The target was a dinitrogenase iron-molybdenum cofactor biosynthesis protein from the bacterium Hippea, in a sequence that may be only one domain of it. Proteins of this family are linked to assembly of nitrogenase's metal cofactor. The site lay where strands meet the end of a helix: a largely hydrophobic surface bordered by polar loops.

Target sequence: MIRVAMPIEDDRLCEHFGHAPKFAFFDIEDGKVTSTQIEPSPEHYEGSFPQWIKEKGADAVIVAGIGPKAKELFESFGIKVISNAIPKDARELIEDFIANRLDLSYQEVCDHEHHHGHHH

The binder was a nanobody, a single antibody domain that reaches its target mainly through three variable loops.

Starting binder sequence: QVQLQESGGGLVQAGGSLRLSCAASGNISSSDAMGWYRQAPGKERELVAGITGGGSAYYADSVKGRFTISRDNAKNTVYLQMNSLKPEDTAVYYCAVNRLGFLNEVFPPDYWGQGTQVTVSS

Co-folded model of the target and the binder:
């Protein structure tokens, strides 16, 4: 059995790991999701989410965007970070993960071009 | 506790075919996933094809329609039929087993074979 965590809002993967109101925890056994648990996020402070996820027994986390400090903490805990997942329904994502069809092409585009013509 | 023995690799011209076999021995279950990864020189090992104990198959996009995975549970053997081979298919092919009942590129399988070379010449 492995446990995979996802930051979610309205059953969808959040774009930003640290802003998630809830997490989904999927237990996978024999190629199937055998349990789904949805829990509210803990109080947010530096390191709180990765520590809490470790305490929940997660083996991996699937995220769209994640900061380097949180990623380092997960790695120090031996928790696999799967980043750049497309924000969509979490149940679809976990099935894609099991089937090796997970799309990891998400790029959080920060458009800081300084020629803001007429629309921002 | 699980030993994997690959066979069927070799040299073949582009457009040709090869069939890989992997016999698993030891403490293996029909619920275990079996499959094939490959590693070309200078590249990361990638999942080529996988099959669950229930017979559901996965194929990498680069091999869909050309490769077919099959499984004989009575012999604990997985096969990879490789048709319409291309030079880009040149790699060491590894048999793998995972007790979690799936294969992907994020979690390593529990057991690996020693690998068999497949070389596709132009």
């Amino acid at each position: 059995m492995i446990r995979v965590a996802m930051p979610i809002e309205d059953d969808r993967l959040c774009e930003h790991f640290g802003h998630a109101p809830k997490f989904a925890f999927f237990d996978i056994e024999d190629g199937k999701v055998t349990s789904t648990q949805i829990e509210p996020s803990p109080e947010h402070y530096e390191g709180s989410f990765p520590q809490w996820i470790k305490e929940k027994g997660a083996d991996a986390v699937i995220v769209a965007g994640i900061g380097p400090k949180a990623k380092e903490l997960f790695e120090s805990f031996g928790i696999k970070v799967i980043s750049n997942a497309i924000p969509k329904d979490a149940r679809e994502l976990i099935e894609d993960f099991i089937a090796n069809r997970l799309d990891l092409s998400y790029q959080e585009v920060c458009d800081h071009e300084h020629h803001h013509g007429h629309h921002h | 506790q699980v030993q994997l023995q690959e066979s069927g690799g070799g040299l073949v011209q582009a457009g040709g075919s090869l069939r890989l076999s992997c016999a698993a021995s030891g403490n293996i279950s029909s619920s275990d996933a079996m499959g094939w990864y490959r590693q070309a020189p200078g590249k990361e090992r990638e999942l080529v094809a996988g099959i669950t104990g229930g017979g559901s198959a996965y194929y990498a996009d680069s091999v869909k329609g050309r490769f077919t995975i099959s499984r004989d549970n009575a012999k604990n053997t997985v096969y990879l039929q490789m048709n319409s081979l291309k030079p880009e298919d040149t790699a060491v092919y590894y048999c793998a087993v995972n007790r979690l009942g799936f294969l992907n590129e994020v979690f390593p399988p529990d057991y690996w074979g020693q690998g068999t070379q497949v070389t596709v010449s132009s």

Both chains are numbered sequentially from their first residue. Every structure here is a computed model, and every verdict on binding is a prediction drawn from the modeled interface, not a laboratory measurement.

In the starting model, the third loop did most of the work. Leu100 packed on the target's Met1 and Ile2, while its backbone paired with that of the target's Asp30 and Gly31. Phe102, Val106 and Phe107 covered hydrophobic target residues, chiefly Ile2, Ile28, Ala60, Ile82, Phe97 and Ile98. Asn104 hydrogen-bonded to the backbone of the target's Phe97, and the backbone of Glu105 to the target's Asn100. Tyr58, in the second loop, also met Asn100. This design was the first baseline.

The first round paired two mutations, tyrosine 58 to isoleucine and phenylalanine 102 to methionine. Judged against the baseline, the variant's predicted hold on the target was neither firmer nor looser, and the baseline stood. Tyr58 had hydrogen-bonded to the target's Asn100; Ile58 packed on Ala99 instead. Met102 kept Phe97 and Ile98, gained Ile2, and gave up Ile28 and Gly31. One hydrophobic side chain probably stood in for another at position 102.

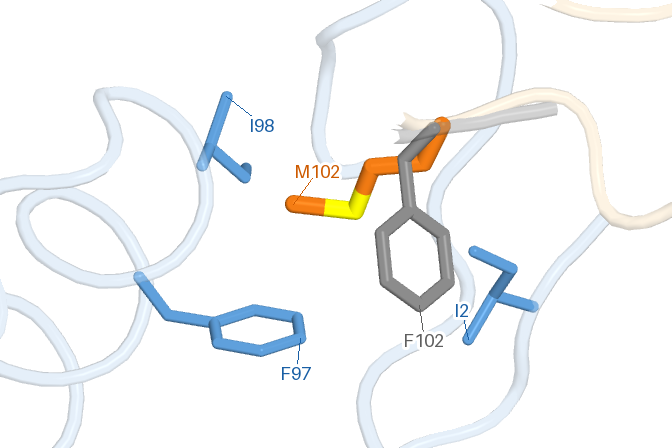
Phenylalanine 102 to methionine, old side chain gray and new one orange, beside the target's Ile2, Phe97 and Ile98 in blue. Only one of the repeated predictions is pictured each time, with dashes for its possible hydrogen bonds; the description keeps to bonds found in a majority of the models.

The next round combined serine 31 to aspartate, in the first loop, with glycine 101 to serine, in the third. Predicted affinity fell far below the baseline, which was kept. Both original residues had only grazed the target, at Asp30 and, for Gly101, also Gly31. The variant gave no trustworthy model of the complex. Aspartate 31 would have brought a negative charge towards the target's own Asp30, a plausible handicap, but the pair was not separated.

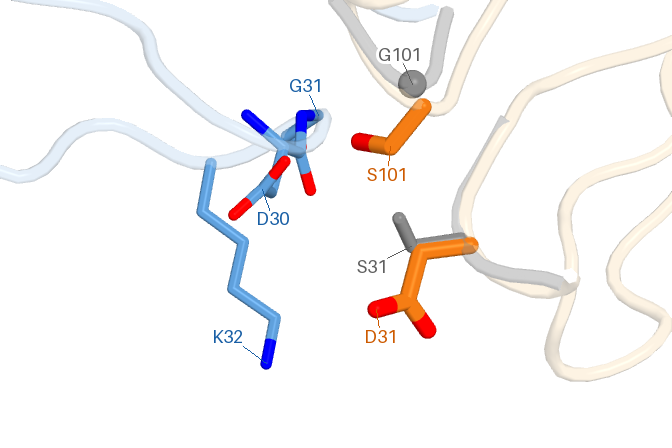
Serine 31 to aspartate and glycine 101 to serine, laid onto the earlier pose near the target's Asp30, Gly31 and Lys32.

Tyrosine 58 to asparagine and phenylalanine 107 to tyrosine came together in the following round. Set against the baseline, the variant was predicted to be a far superior binder, and it became the new baseline. Asn58 made only slight contact with the target's Asn100, where Tyr58 had bonded and packed. Tyr107 stayed on Ile2, Ala60 and Phe97, and exchanged Asp59 for Lys80. Tyrosine's mix of ring and hydroxyl may suit this partly polar edge, though the gain belongs to the pair.

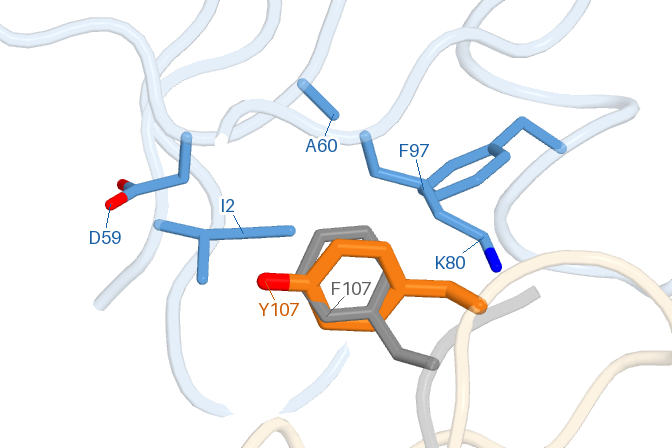
Phenylalanine 107 to tyrosine, with the target's Ile2, Asp59, Ala60, Lys80 and Phe97.

Another round changed leucine 103 to glutamine and tyrosine 107 back to phenylalanine. Predicted binding strength was lower than the baseline's, and the variant was dropped. Position 103 touched the target's Ile98 and Asn100 only lightly before and after, and Phe107 kept all four of Tyr107's neighbors. Asn58 even gained a hydrogen bond to the backbone of Ala99, while Leu100 left Met1. These contacts do not account for the drop.

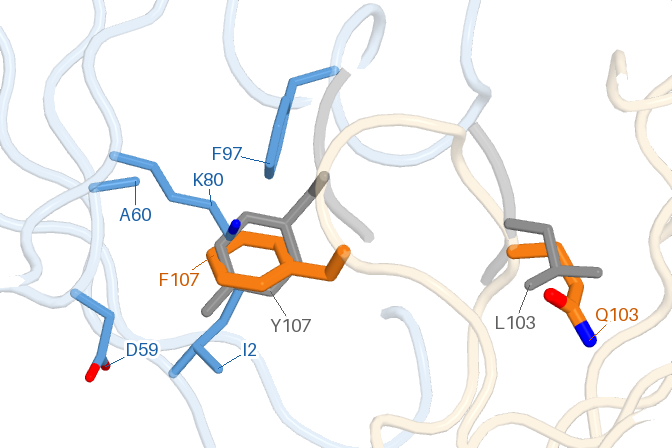
Leucine 103 to glutamine and tyrosine 107 to phenylalanine, with the target's Ile2, Asp59, Ala60, Lys80 and Phe97.

Glycine 101 to tyrosine was then tried alone. The variant was predicted to bind the target much less tightly than the baseline, which remained in place. Gly101 had lain lightly against the target's Asp30 and Gly31; with tyrosine there, no dependable pose emerged. Glycine has no side chain, so a bulky ring probably lacked room.

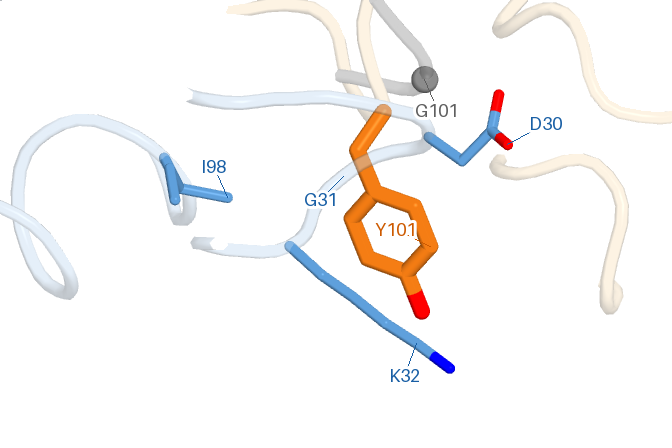
Glycine 101 to tyrosine, laid onto the earlier pose near the target's Asp30, Gly31, Lys32 and Ile98.

With tyrosine 107 to glutamine, predicted affinity for the target again fell far below the baseline, and the mutation was not kept. Tyr107 had packed on the target's Ile2, Ala60, Lys80 and Phe97. Its replacement left the complex without a reliable model. Glutamine is polar and has no ring, so it was probably a poor substitute on this mainly hydrophobic surface.

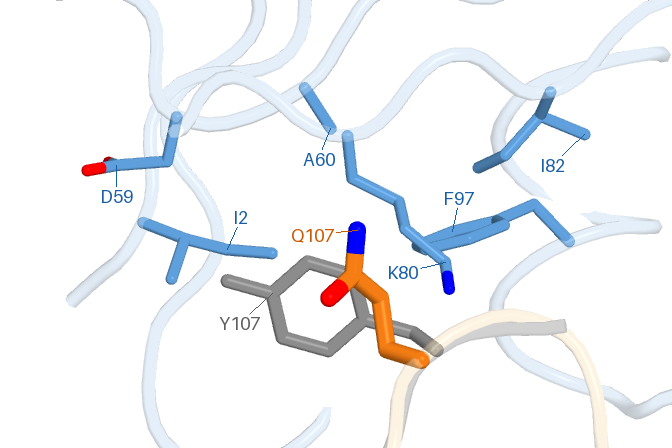
Tyrosine 107 to glutamine, laid onto the earlier pose by the target's Ile2, Asp59, Ala60, Lys80, Ile82 and Phe97.

Glycine 101 to leucine followed. The model's verdict was a far looser hold than the baseline's, and the baseline stood. Leu101 did pack on the target's Ile2 and Phe97, but the binder shifted. Leu100 lost its backbone hydrogen bonds to the target's Asp30 and Gly31 and moved onto Ala60 and Lys80, and the binder's Asn98 bonded to Lys80. The new hydrophobic contact probably did not repay the lost backbone pairing.

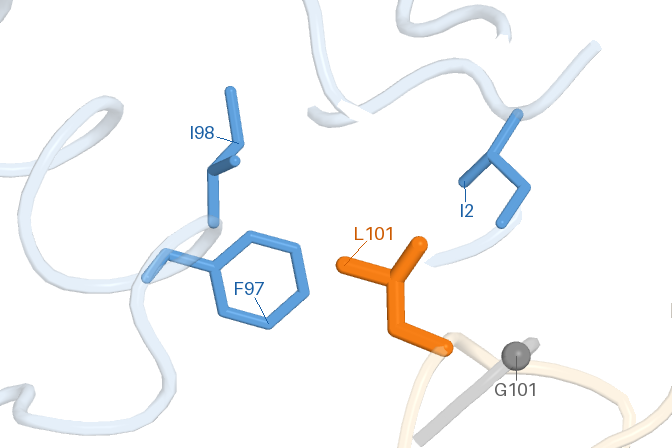
Glycine 101 to leucine, with the old binder laid onto the new pose, near the target's Ile2, Phe97 and Ile98.

Leucine 100 to threonine was joined with tyrosine 107 to leucine. Predicted binding was indistinguishable from the baseline's, so nothing was carried forward. Thr100 left the target's Met1 but kept Ile2 and both backbone partners, Asp30 and Gly31. Leu107 kept Lys80 and Phe97 and lost Ile2 and Ala60. The preserved backbone pairing may have helped offset the smaller packing surface.

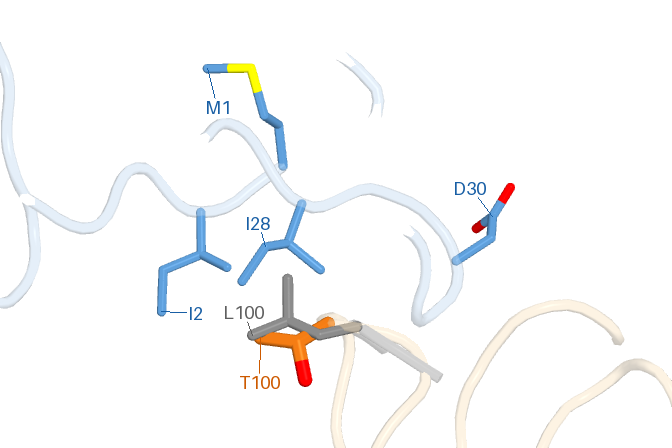
Leucine 100 to threonine, with the target's Met1, Ile2, Ile28 and Asp30.

A further round joined asparagine 104 to tyrosine with glutamate 105 to serine. Binding strength was predicted to be far lower than for the baseline, which was retained. Tyr104 packed on the target's Phe97 but lost Asn104's hydrogen bond to that residue's backbone. Ser105 kept its backbone bond to Asn100 and added a side-chain one. Elsewhere, Leu100's backbone bonds to Asp30 and Gly31 disappeared. Lost polar pairing is the likelier cause, but neither mutation can be blamed alone.

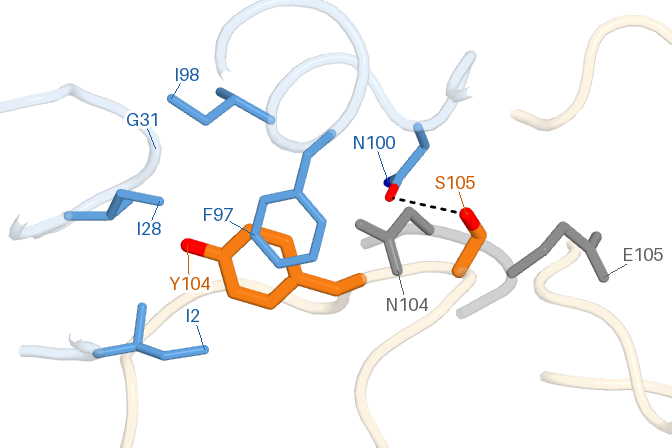
Asparagine 104 to tyrosine and glutamate 105 to serine, with the target's Ile2, Ile28, Gly31, Phe97, Ile98 and Asn100.

Valine 106 to tyrosine was tested singly. The variant was predicted to bind the target more tightly than the baseline, and it took over as baseline. Val106 had packed on the target's Ile82 and Phe97. Tyr106 kept both, reached Asn100, Leu102 and Leu104, and hydrogen-bonded to the backbone of Arg101 and Leu102. A larger side chain that could both pack and hydrogen-bond probably suited this loop.

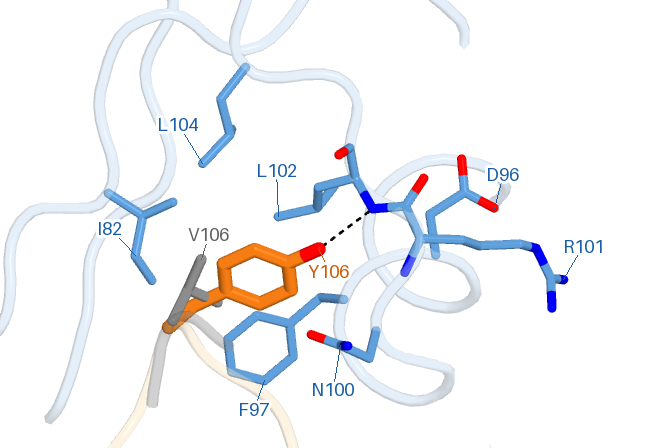
Valine 106 to tyrosine, with the target's Ile82, Asp96, Phe97, Asn100, Arg101, Leu102 and Leu104.

Leucine 103 to isoleucine was a subtler mutation, between side chains of equal size. The predicted hold on the target was firmer than the baseline's, and the variant was carried forward. Residue 103 still only skimmed the target's Asn100. Around it, Asn58 now bonded to and packed on Asn100, and Phe102 gained Ile2, while Leu47 and the side chain of Glu105 let go of Asn100. With gains and losses so mixed, the contacts do not settle the cause.

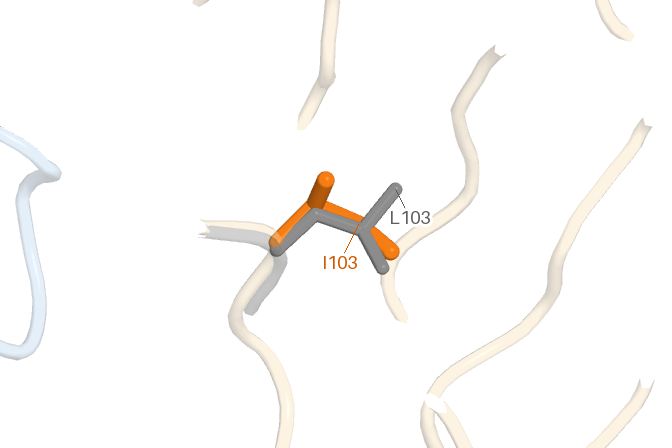
Leucine 103 to isoleucine, where no target residue is close enough to be drawn.

Next, asparagine 58 to tyrosine was paired with tyrosine 106 to phenylalanine. Set against the baseline, the variant was predicted to be inferior and was set aside. Tyr58 bonded to and packed on the target's Asn100, just as Asn58 had. Phe106 kept every packing neighbor but lost the hydrogen bonds to Asn100 and to the backbone of Leu102. That loss, from a ring without a hydroxyl, is the likelier explanation.

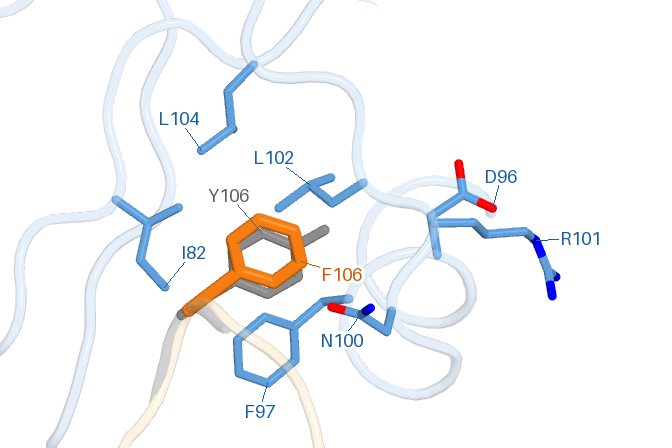
Tyrosine 106 to phenylalanine, with the target's Ile82, Asp96, Phe97, Asn100, Arg101, Leu102 and Leu104.

Tyrosine 107 to phenylalanine returned, this time alone. Predicted affinity fell far below the baseline, which was kept. Phe107 held the target's Ile2, Asp59, Ala60 and Phe97 but left Lys80. Next door, Tyr106 lost its hydrogen bonds to Asn100 and to the backbone of Leu102. The damage may therefore have come partly through this neighbor.

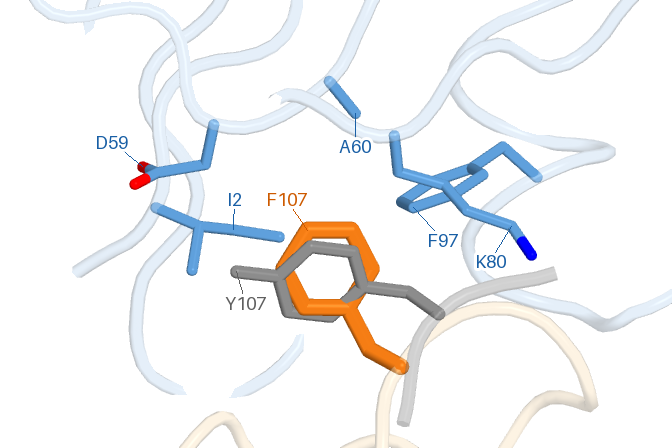
Tyrosine 107 to phenylalanine, with the target's Ile2, Asp59, Ala60, Lys80 and Phe97.

Glycine 101 to leucine was then combined with glutamate 105 to aspartate. The variant was predicted to bind far less tightly than the baseline and went no further. Gly101 had brushed the target's Asp30 and Gly31, and Glu105's backbone had bonded to Asn100; no credible arrangement replaced them. Leucine 101 had already fared badly alone, so this round says little about aspartate 105.

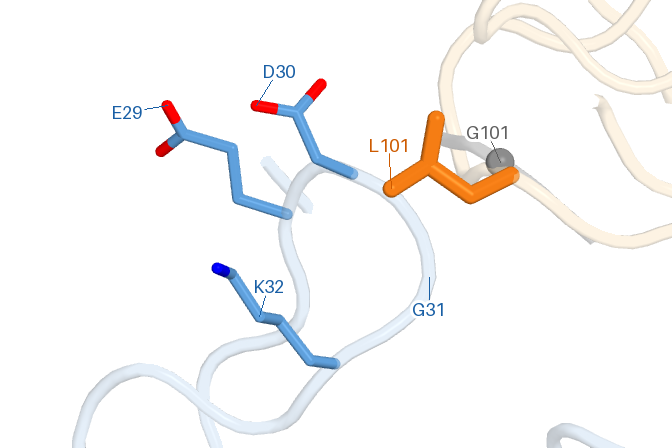
Glycine 101 to leucine, laid onto the earlier pose near the target's Glu29, Asp30, Gly31 and Lys32.

For tyrosine 107 to tryptophan, predicted binding strength was level with the baseline's, and the baseline stayed. Trp107 kept the target's Ile2, Asp59, Ala60 and Lys80 but lost Phe97. Its large aromatic surface probably made up for the missing neighbor.

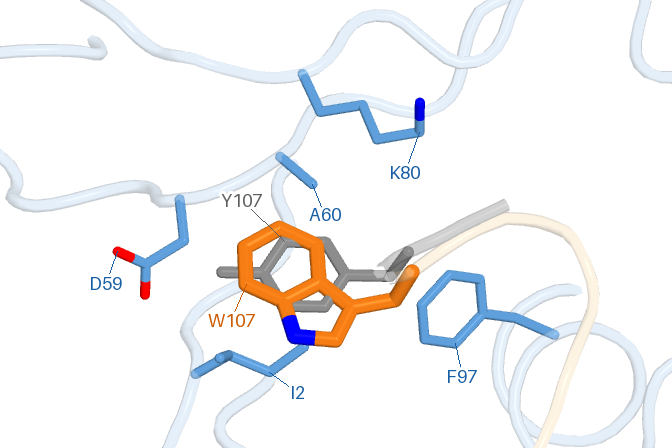
Tyrosine 107 to tryptophan, with the target's Ile2, Asp59, Ala60, Lys80 and Phe97.

Tyrosine 106 to tryptophan came next. Its predicted hold on the target was looser than the baseline's, and it was not adopted. Trp106 packed on the same five target residues, Ile82, Phe97, Asn100, Leu102 and Leu104, but made neither of Tyr106's hydrogen bonds. Aromatic bulk alone was probably not enough here.

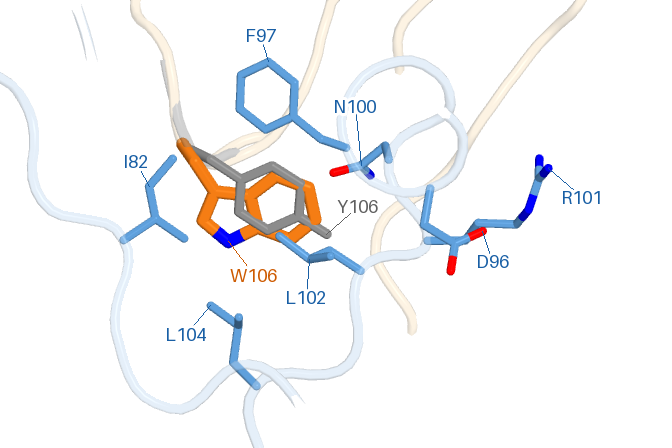
Tyrosine 106 to tryptophan, with the target's Ile82, Asp96, Phe97, Asn100, Arg101, Leu102 and Leu104.

Phenylalanine 102 to tyrosine was joined with tyrosine 107 to serine. The pair was predicted to be far inferior to the baseline, which stood. Phe102 had packed on the target's Ile2, Ile28, Phe97 and Ile98, and Tyr107 on Ile2, Asp59, Ala60, Lys80 and Phe97. No convincing complex was found for the variant. Small, polar serine probably gave up much of the packing at 107, but tyrosine 102 cannot be excluded as a cause.

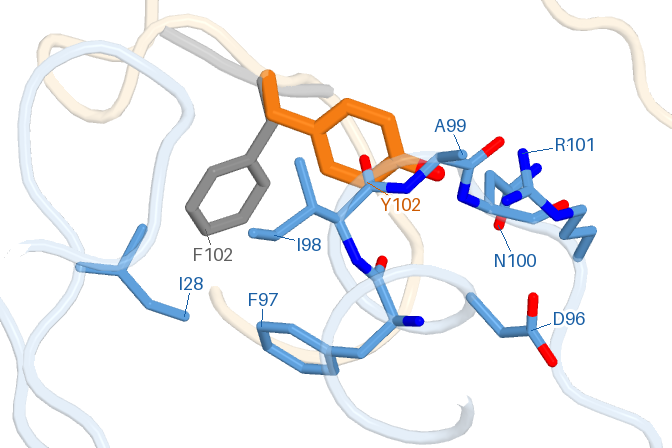
Phenylalanine 102 to tyrosine, laid onto the earlier pose near the target's Ile28, Asp96, Phe97, Ile98, Ala99, Asn100 and Arg101.

Tyrosine 106 to serine was examined by itself. Its affinity for the target was predicted to fall far below the baseline, which was retained. Tyr106's packing and hydrogen bonds had no dependable successor, as the model settled on no clear pose. Serine can hydrogen-bond, but it is probably too small to cover the same surface.

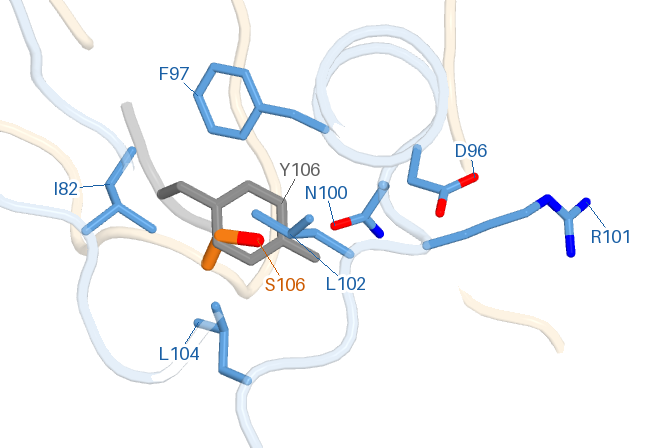
Tyrosine 106 to serine, with the target's Ile82, Asp96, Phe97, Asn100, Arg101, Leu102 and Leu104.

The best design overall was therefore the baseline set by isoleucine 103. It carried asparagine 58, isoleucine 103, tyrosine 106 and tyrosine 107, and was predicted to bind far better than the starting nanobody.

Final binder sequence: QVQLQESGGGLVQAGGSLRLSCAASGNISSSDAMGWYRQAPGKERELVAGITGGGSANYADSVKGRFTISRDNAKNTVYLQMNSLKPEDTAVYYCAVNRLGFINEYYPPDYWGQGTQVTVSS

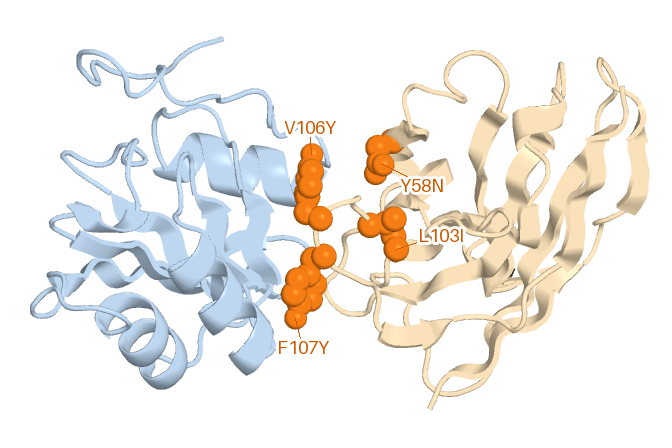
The whole final complex, target pale blue and binder pale orange, with the side chains that differ from the start as orange spheres.

For this target, the predictions favor a third loop that covers the hydrophobic surface while keeping its polar bonds. Position 106 carried the clearest lesson: it wants tyrosine, large enough to pack and able to hydrogen-bond. Phenylalanine and tryptophan kept the packing but ranked lower, and serine much lower. Position 107 favors tyrosine or tryptophan. Leucine held level only alongside threonine 100, glutamine and serine did badly, and phenylalanine's poor showing is not fully explained. Position 101 is best left as glycine, since every variant replacing it fell far behind. Position 102 appears to want a hydrophobic side chain, and 104 its asparagine, though both were tested only in pairs. At position 100, the backbone pairing with the target's Asp30 and Gly31 seems worth protecting. Asparagine 58 and isoleucine 103 belong to the best design, but the reasons for their benefit remain open. Extra negative charge near Asp30 is a sensible thing to avoid, although that too was tried only in combination.